# Mutating an antibody against a putative gamma-glutamylcyclotransferase

The surface covered by this antibody Fv ran from a largely hydrophobic helical patch, across a small polar loop, to strands bearing both nonpolar and charged side chains. It belonged to a putative gamma-glutamylcyclotransferase from Chloroflexota, possibly one domain of the full protein.

Target sequence: MFNILFTYGTLQYPDVQQAVFGRVTQMTPDILDGFIKEQIVLGDNSYPIIRQNPKTFVIGKRMQVTPEELVLIDRYETSAYRRIRVTLRSGLSAWVYCE

Starting antibody: VH: QVQLVQSGAEVKKPGSSVKVSCKASGGSFSSLVFSWVRQAPGQGLEWMGGIKASLGKANYAQKFQGRVTITADESTSTAYMELSSLRSEDTAVYYCAREDKGRRALDFWGQGTLVTVSS VL: DIQMTQSPSSLSASVGDRVTITCRASQSVLKFLNWYQQKPGKAPKLLIYAASSLQSGVPSRFSGSGSGTDFTLTISSLQPEDFATYYCQQGLFQPYTFGQGTKVEIK

Predicted structure:
Amino acid sequence: MFNILFTYGTLQYPDVQQAVFGRVTQMTPDILDGFIKEQIVLGDNSYPIIRQNPKTFVIGKRMQVTPEELVLIDRYETSAYRRIRVTLRSGLSAWVYCE
Amino acid sequence: QVQLVQSGAEVKKPGSSVKVSCKASGGSFSSLVFSWVRQAPGQGLEWMGGIKASLGKANYAQKFQGRVTITADESTSTAYMELSSLRSEDTAVYYCAREDKGRRALDFWGQGTLVTVSS
Amino acid sequence: DIQMTQSPSSLSASVGDRVTITCRASQSVLKFLNWYQQKPGKAPKLLIYAASSLQSGVPSRFSGSGSGTDFTLTISSLQPEDFATYYCQQGLFQPYTFGQGTKVEIK
């Protein structure tokens, strides 16, 4: 059993995938309509988030993950994000981490 | 610059609860991610849980799951940690700290709140 | 949970000494390893983040190195204000975990 995860950040990188859930997986480009990608600035550092915005879209990639892998990814994303269900431009239902 | 000011020291009996506050100033409260860390006398640091103020979503270390509740109140710019069913081994200094998601580090800390549990 | 082991548990040193503290993670944490300084009665203070990046306001005599599982904090020339307890902490996964600490004492 696996789910689709849409990612727009560091989970796209192979070394992050290996450290977080123990494998490197195939990824496919996709688009999330109705969201905007923003940067959260904390002091001299920043990290990406997405928020709903009906006039824009987010470019990213989708990958297949298991329920167990999602638990590990939740721990990696920490309290800073929540995980929601969305429909990608491809028509696929997917998880995404957002504010 | 963000500052975190915690509530004062408390003395509690076993079996009771304590609620420690952490008031933030000098930044946008809604964007803050808080962690709670405790330190028993003469011991090391132990992460208890964290919350993003705007989401109200708390994550907990498994050791504290079921006894700790972490919340945030945007109207007062205050985060809270409540620990129930207190035992003598819960005697510790309790810290709140800002979590910097980009650095994945706790970059600003409150002054700490001593909680003493004694019969 | 990721276990963090520091070495040594304590050390004695003189002003001007080079001090090295090591930290080992039970699994790779990539570069997400932080160092904190704590003086008696005070909150911890972030020194190093992302294994080697110096936090603003921290003196350049502090440096960090390593990646994966093995990490080092170095104080190039120990000053009187550096006598404290030092902690490493992994930032890859919640729950975040700390090493047991290294107490640096005056000789």

Every structure here was modelled, and each gain, loss or tie is a computed estimate, not a measurement. HC and LC mark the antibody's heavy and light chains, each numbered sequentially. Each mutant was built on, and compared with, the best design so far, called the working design.

## Mutant 1

HC Gly50 to Asp left predicted affinity essentially unchanged. Glycine in CDR-H2 had hydrogen-bonded to target Ser79 through its backbone. Aspartate also bonded to that serine, but LC Gln94 stopped doing so, perhaps cancelling any benefit. The starting antibody remained the working design.

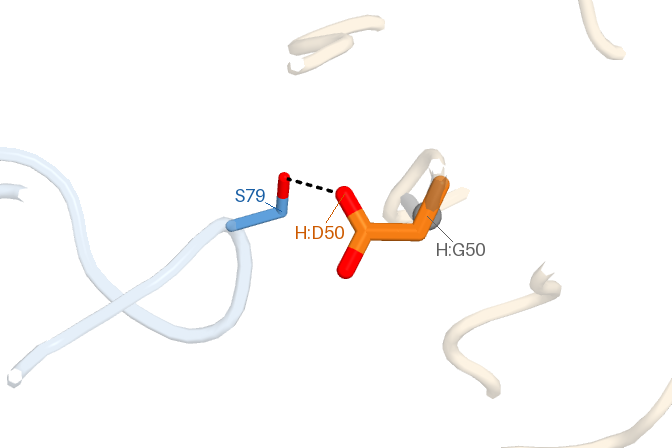
HC Gly50 to Asp beside target Ser79, with the old side chain gray, the new one orange and target residues blue. Each close-up shows one of several predicted models, with close polar atoms joined by dashes; a bond that most other predictions lack is treated as absent in the text.

## Mutant 2

HC Lys57 to Tyr with LC Leu92 to Trp was strongly disfavored by the calculation. The lysine had hydrogen-bonded to the backbone of target Thr78 and Tyr81, while the leucine lay against target Tyr76. The mutant could not be placed reliably, so any crowding by the new rings was conjecture. Both mutations were dropped.

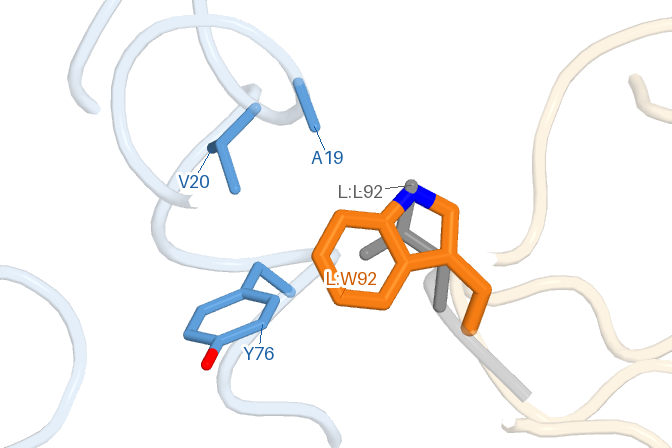
LC Leu92 to Trp near target Ala19, Val20 and Tyr76.

## Mutant 3

With HC Lys101 to Pro, predicted affinity rose. This CDR-H3 residue kept touching target Tyr47 and Ala80, although it gave up Tyr81 and a salt bridge to Glu77. New hydrogen bonds joined HC Lys52 to target Tyr47 and HC Asp100 to target Asn45. Proline restricts the backbone and may have held the loop in a useful shape, outweighing the lost charge pair. This became the working design.

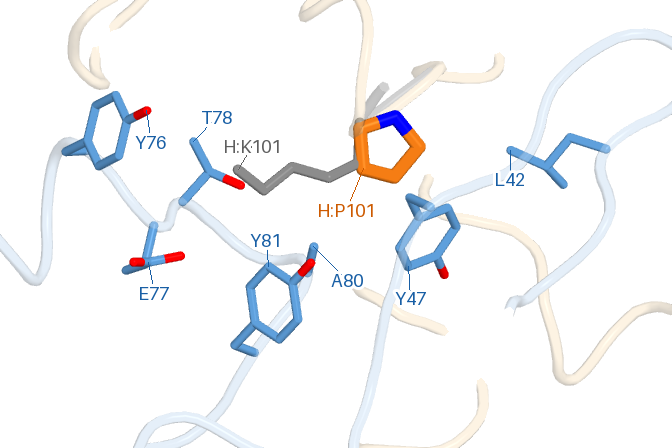
HC Lys101 to Pro among target Tyr47, Glu77, Ala80 and Tyr81.

## Mutant 4

HC Ser31 to Asp together with LC Gln94 to Glu was expected to help. In CDR-H1, serine had only grazed the target's strands, whereas aspartate met Ile40 and formed a salt bridge with Arg51. In CDR-L3, glutamate preserved glutamine's contacts with target Arg75, Thr78 and Ser79 and added a hydrogen bond to the Ser79 backbone. Either acid could have supplied the gain, and both were carried forward.

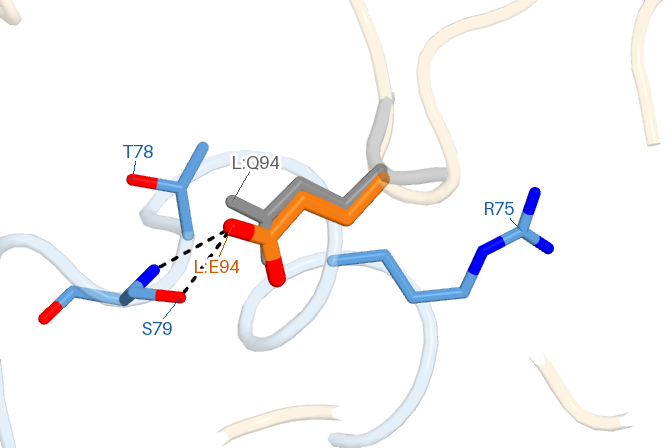
LC Gln94 to Glu beside target Arg75, Thr78 and Ser79.

## Mutant 5

Predicted affinity fell sharply with HC Pro101 to Gln and HC Arg103 to Tyr. Glutamine touched target Leu42 instead of Tyr47, and tyrosine found no stable partner where arginine had paired with target Asp44. HC Arg104 also lost its packing against target Tyr76. The losses suggested a disturbed CDR-H3, and neither mutation was kept.

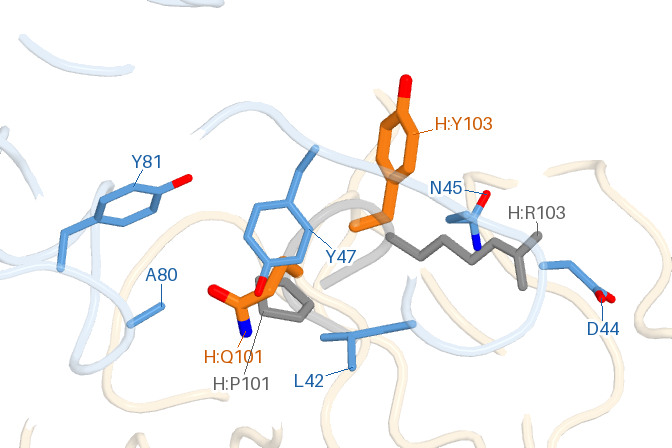
HC Pro101 to Gln and Arg103 to Tyr near target Leu42, Asp44, Tyr47 and Ala80.

## Mutant 6

The calculation disfavored HC Lys52 to Arg combined with LC Glu94 to His. Lysine's salt bridge to target Glu99 disappeared, and arginine, though bonded to the target's Ala80 backbone, sat near the similarly charged Arg51. Histidine retained the backbone bonds to target Arg75 but lost glutamate's hydrogen bonds to Ser79. Either change could have been costly, and the pair was rejected.

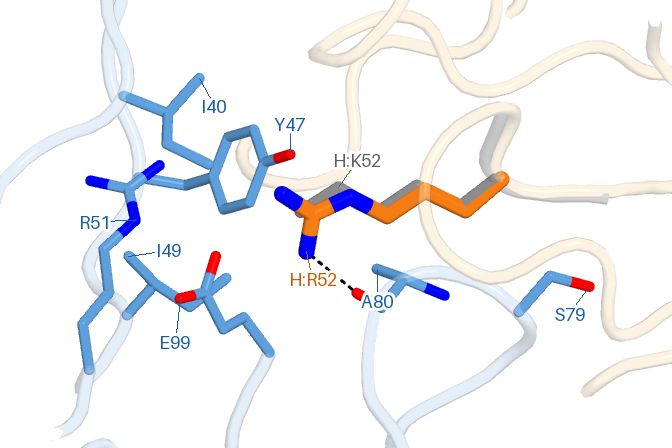
HC Lys52 to Arg near target Arg51, Ala80 and Glu99.

## Mutant 7

On its own, HC Lys52 to Arg made no appreciable difference to predicted affinity. Arginine again lost the target's Glu99 and approached Arg51, but hydrogen-bonded to Tyr47. The tie pointed to LC His94 as the likelier liability in mutant 6. The working design kept lysine.

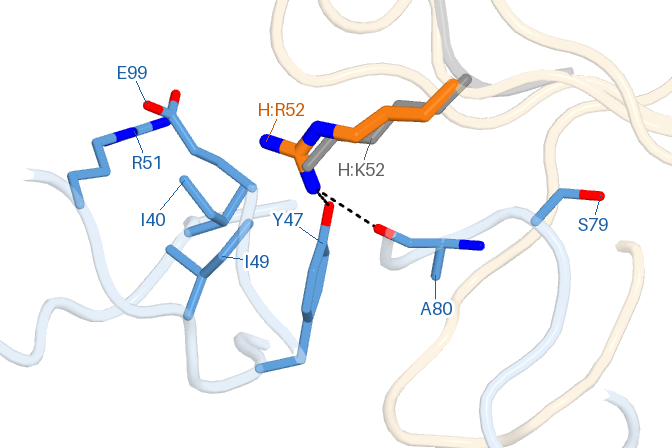
HC Lys52 to Arg beside target Tyr47, Arg51 and Glu99.

## Mutant 8

HC Ile51 to Val was neutral in the calculation. Both residues merely brushed target Ser79, so trimming a methyl group removed little from the interface. Isoleucine stayed.

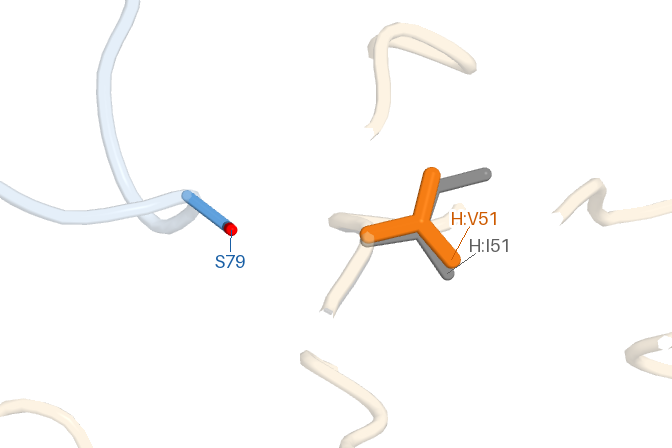
HC Ile51 to Val near target Ser79.

## Mutant 9

HC Lys52 to Arg paired with LC Pro95 to Val was expected to hurt. Arginine bonded to target Tyr47 and the Ala80 backbone, while valine lost proline's faint contact with target Arg75. Since arginine alone had been neutral, suspicion fell on valine. Proline may have shaped CDR-L3 so that its neighbors met the target properly. The pair was discarded.

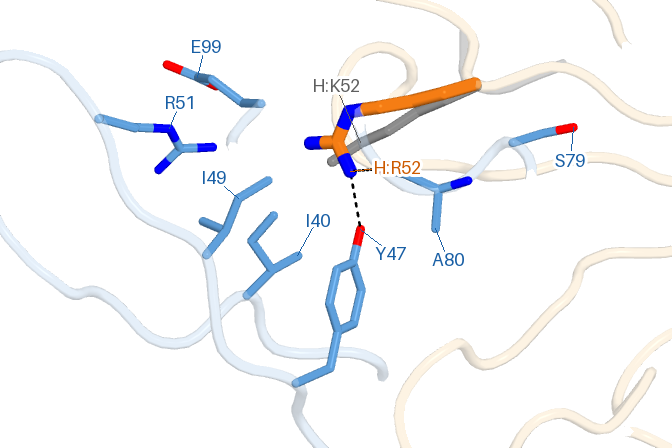
HC Lys52 to Arg among target Tyr47, Arg51 and Ala80.

## Mutant 10

Predicted affinity held steady after HC Arg103 to Lys. Lysine reproduced both the salt bridge to target Asp44 and the contact with Asn45, so arginine's guanidinium group seemed unnecessary here. The working design was unchanged.

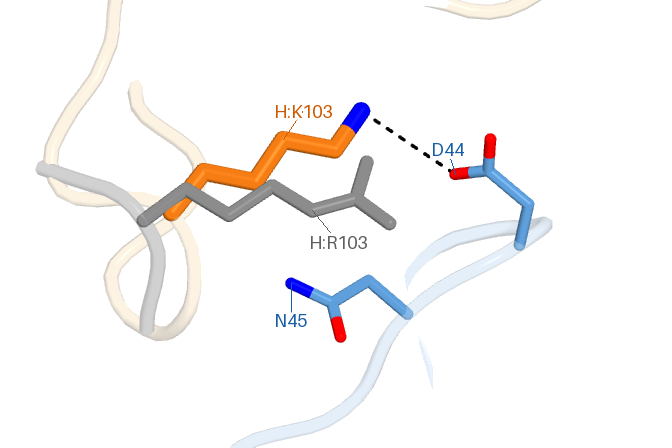
HC Arg103 to Lys beside target Asp44 and Asn45.

## Mutant 11

Combining HC Gly50 to Tyr, Ile51 to Gln and Lys52 to Gln with LC Tyr96 to His caused a steep fall in predicted affinity. The original residues had skimmed the target's Ser79, touched Thr78 and Ala80, and paired with Glu99. No trustworthy model of the new complex emerged. A ring in place of glycine might have crowded the target loop, but no single mutation could be blamed, and none was retained.

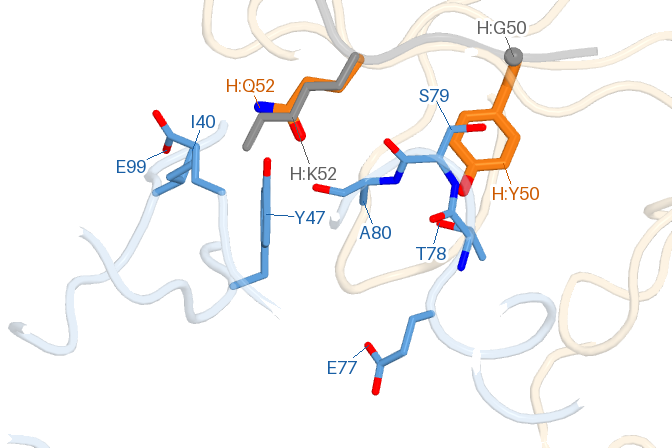
HC Lys52 to Gln and Gly50 to Tyr, overlaid on the earlier design's pose, near target Thr78, Ser79, Ala80 and Glu99.

## Mutant 12

HC Asp100 to Asn with HC Arg103 to Leu was expected neither to help nor to hurt. Position 100 shifted from target Asn45 to Leu42, touching it and hydrogen-bonding to its backbone. Leucine stayed against target Asn45 but could not pair with Asp44. That salt bridge thus appeared dispensable, at least alongside the asparagine. The pair was not adopted.

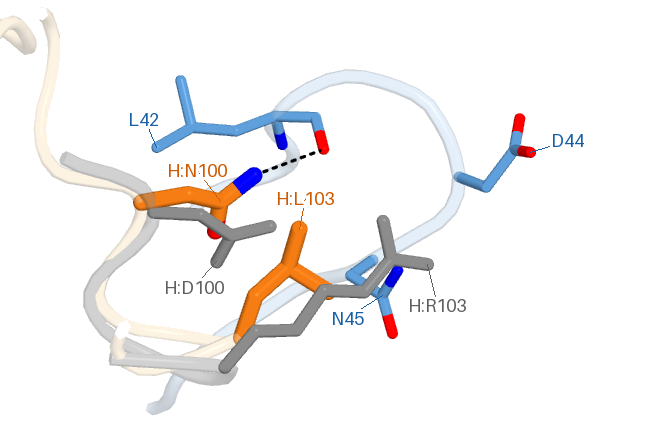
HC Asp100 to Asn and Arg103 to Leu near target Leu42, Asp44 and Asn45.

## Mutant 13

The calculation favored a set of HC mutations: Lys52 to Arg, Leu55 to Phe, Asp100 to Asn and Arg103 to Ala. Arginine bonded to target Tyr47 and the Ala80 backbone. Phenylalanine rested on target Arg82 alone, where leucine had also touched Tyr81 and Glu99. Asparagine again engaged target Leu42, and alanine gave up Asp44. Elsewhere, HC Glu99 gained a hydrogen bond to target Thr78, and HC Val33 reached target Ser79.

An aromatic ring can lie favorably against arginine, but phenylalanine was never tested alone, so the gain belonged to the combination. It became the working design.

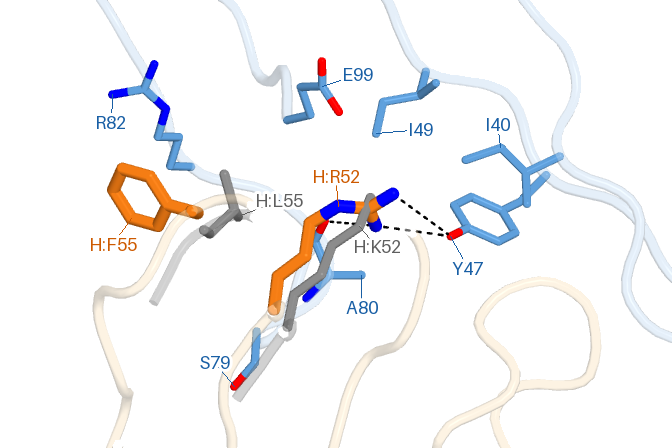
HC Lys52 to Arg and Leu55 to Phe near target Tyr47, Ala80, Arg82 and Glu99.

## Mutant 14

HC Arg52 to Thr and Ser54 to Arg, with LC Tyr49 to His and Leu92 to Ile, were expected to hurt badly. Threonine bonded to the target's Ser79 backbone but lost Tyr47 and Ala80. The new arginine paired with target Glu99 while approaching the positive Arg51. Histidine lost the framework tyrosine's hydrogen bond to target Asn45, whereas isoleucine maintained contact with Tyr76. A new salt bridge apparently could not offset the losses, and the set was dropped.

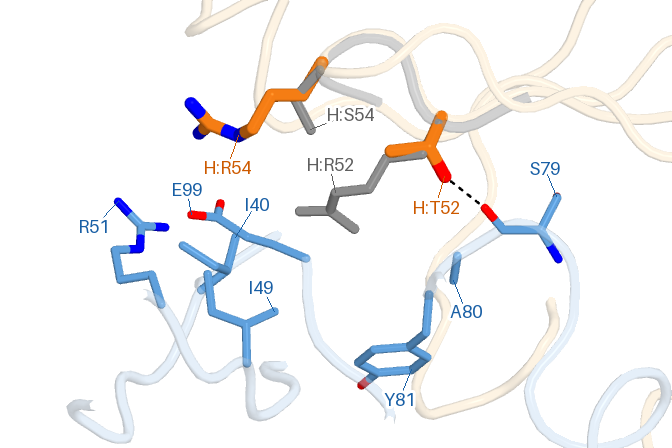
HC Arg52 to Thr and Ser54 to Arg near target Arg51, Ser79, Ala80 and Glu99.

## Mutant 15

Predicted affinity fell with HC Ile51 to Asp and HC Gly102 to Asn. Position 51 remained peripheral. Asparagine reached further than glycine, touching target Tyr47 and bonding to the Ser46 backbone, but the bonds from HC Arg52 to target Tyr47 and HC Glu99 to target Thr78 vanished. Charging a normally inward-facing position, or losing glycine's flexibility, may have distorted the loops. Neither mutation was kept.

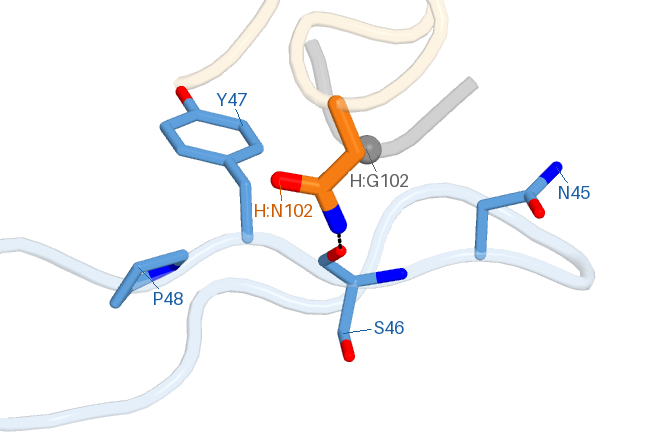
HC Gly102 to Asn beside target Asn45, Ser46 and Tyr47.

## Mutant 16

HC Gly50 to Thr, Ile51 to Leu and Phe55 to Ser, with LC Tyr49 to Ile, were heavily disfavored by the calculation. Threonine added contact with target Ser79 and leucine stayed marginal, but HC Asn59 lost its bond to that serine. The new serine scarcely reached target Arg82, and isoleucine gave up the hydrogen bond to target Asn45. Removing the aromatic rings plausibly outweighed new bonds to target Glu99, though no cause was isolated. The working design stood.

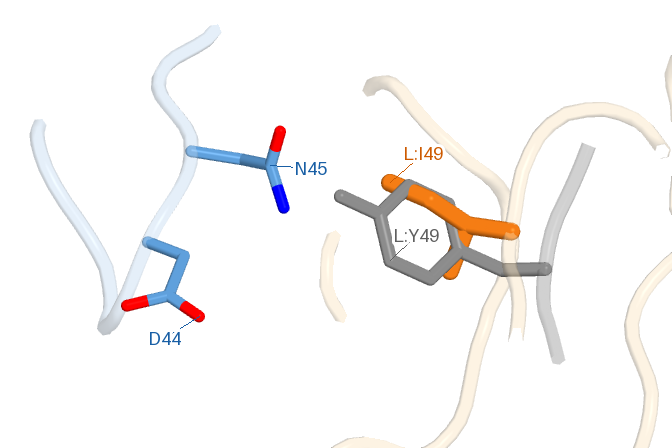
LC Tyr49 to Ile near target Asp44 and Asn45.

## Mutant 17

HC Pro101 to Leu lowered predicted affinity. Leucine touched target Tyr47 and Ala80 just as proline had, so local contacts did not explain the fall. Farther away, HC Asp31 lost its salt bridge to target Arg51. Together with the lysine and glutamine versions, this suggested that proline's backbone constraint mattered more than hydrophobic contact alone. Proline stayed.

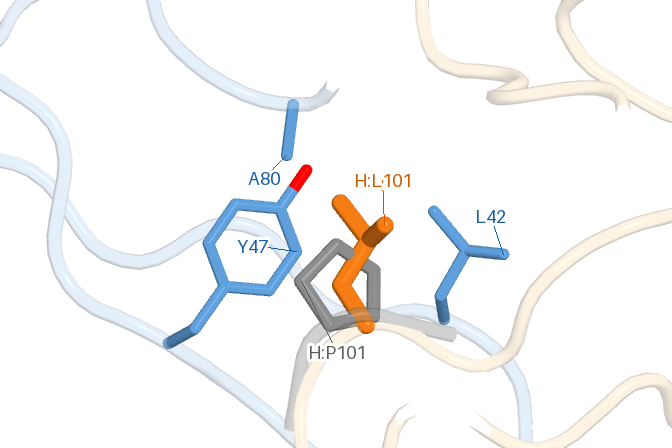
HC Pro101 to Leu among target Leu42, Tyr47 and Ala80.

## The resulting design

Mutant 13 was the best overall, with predicted affinity far above the start and a confidently modelled interface. It carried HC Asp31, Arg52, Phe55, Asn100, Pro101 and Ala103, plus LC Glu94.

Final antibody: VH: QVQLVQSGAEVKKPGSSVKVSCKASGGSFSDLVFSWVRQAPGQGLEWMGGIRASFGKANYAQKFQGRVTITADESTSTAYMELSSLRSEDTAVYYCARENPGARALDFWGQGTLVTVSS VL: DIQMTQSPSSLSASVGDRVTITCRASQSVLKFLNWYQQKPGKAPKLLIYAASSLQSGVPSRFSGSGSGTDFTLTISSLQPEDFATYYCQQGLFEPYTFGQGTKVEIK

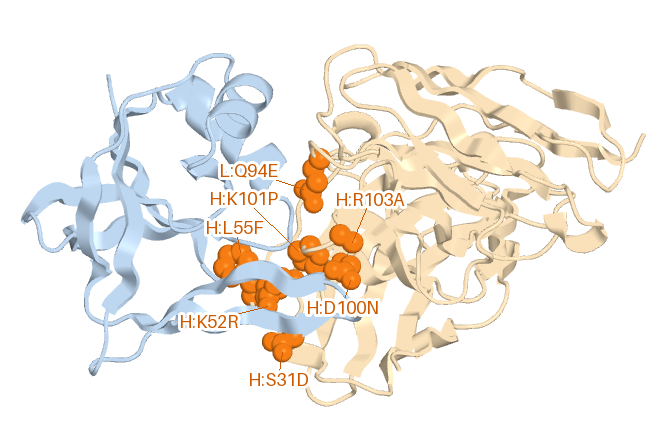
The whole final complex, with the target pale blue, the antibody pale orange and side chains differing from the start as orange spheres.

## What this target wants

The predictions favored proline at HC 101, against target Tyr47 and Ala80, the only gain traced to a single mutation. They also favored a pair of acids, HC Asp31 facing target Arg51 and LC Glu94 hydrogen-bonding to target Ser79. The best model combined these with HC Arg52 at target Tyr47, an aromatic HC 55 on Arg82, a neutral amide at HC 100 beside Leu42, and LC Tyr49 on Asn45. Hydrophobic LC Leu30, Leu92 and Phe93 covered the target's helices, although their individual importance was not established.

Salt bridges to the target's Asp44, Glu77 and Glu99 proved expendable in the calculations. Replacing HC Pro101 was disfavored, as, by inference, were replacing LC Pro95 and putting histidine at LC 94. Mutants that removed LC Tyr49, replaced HC Gly102, or placed large rings at HC 50, HC 57 or LC 92 also fared poorly, but those changes came in groups and warrant caution rather than prohibition.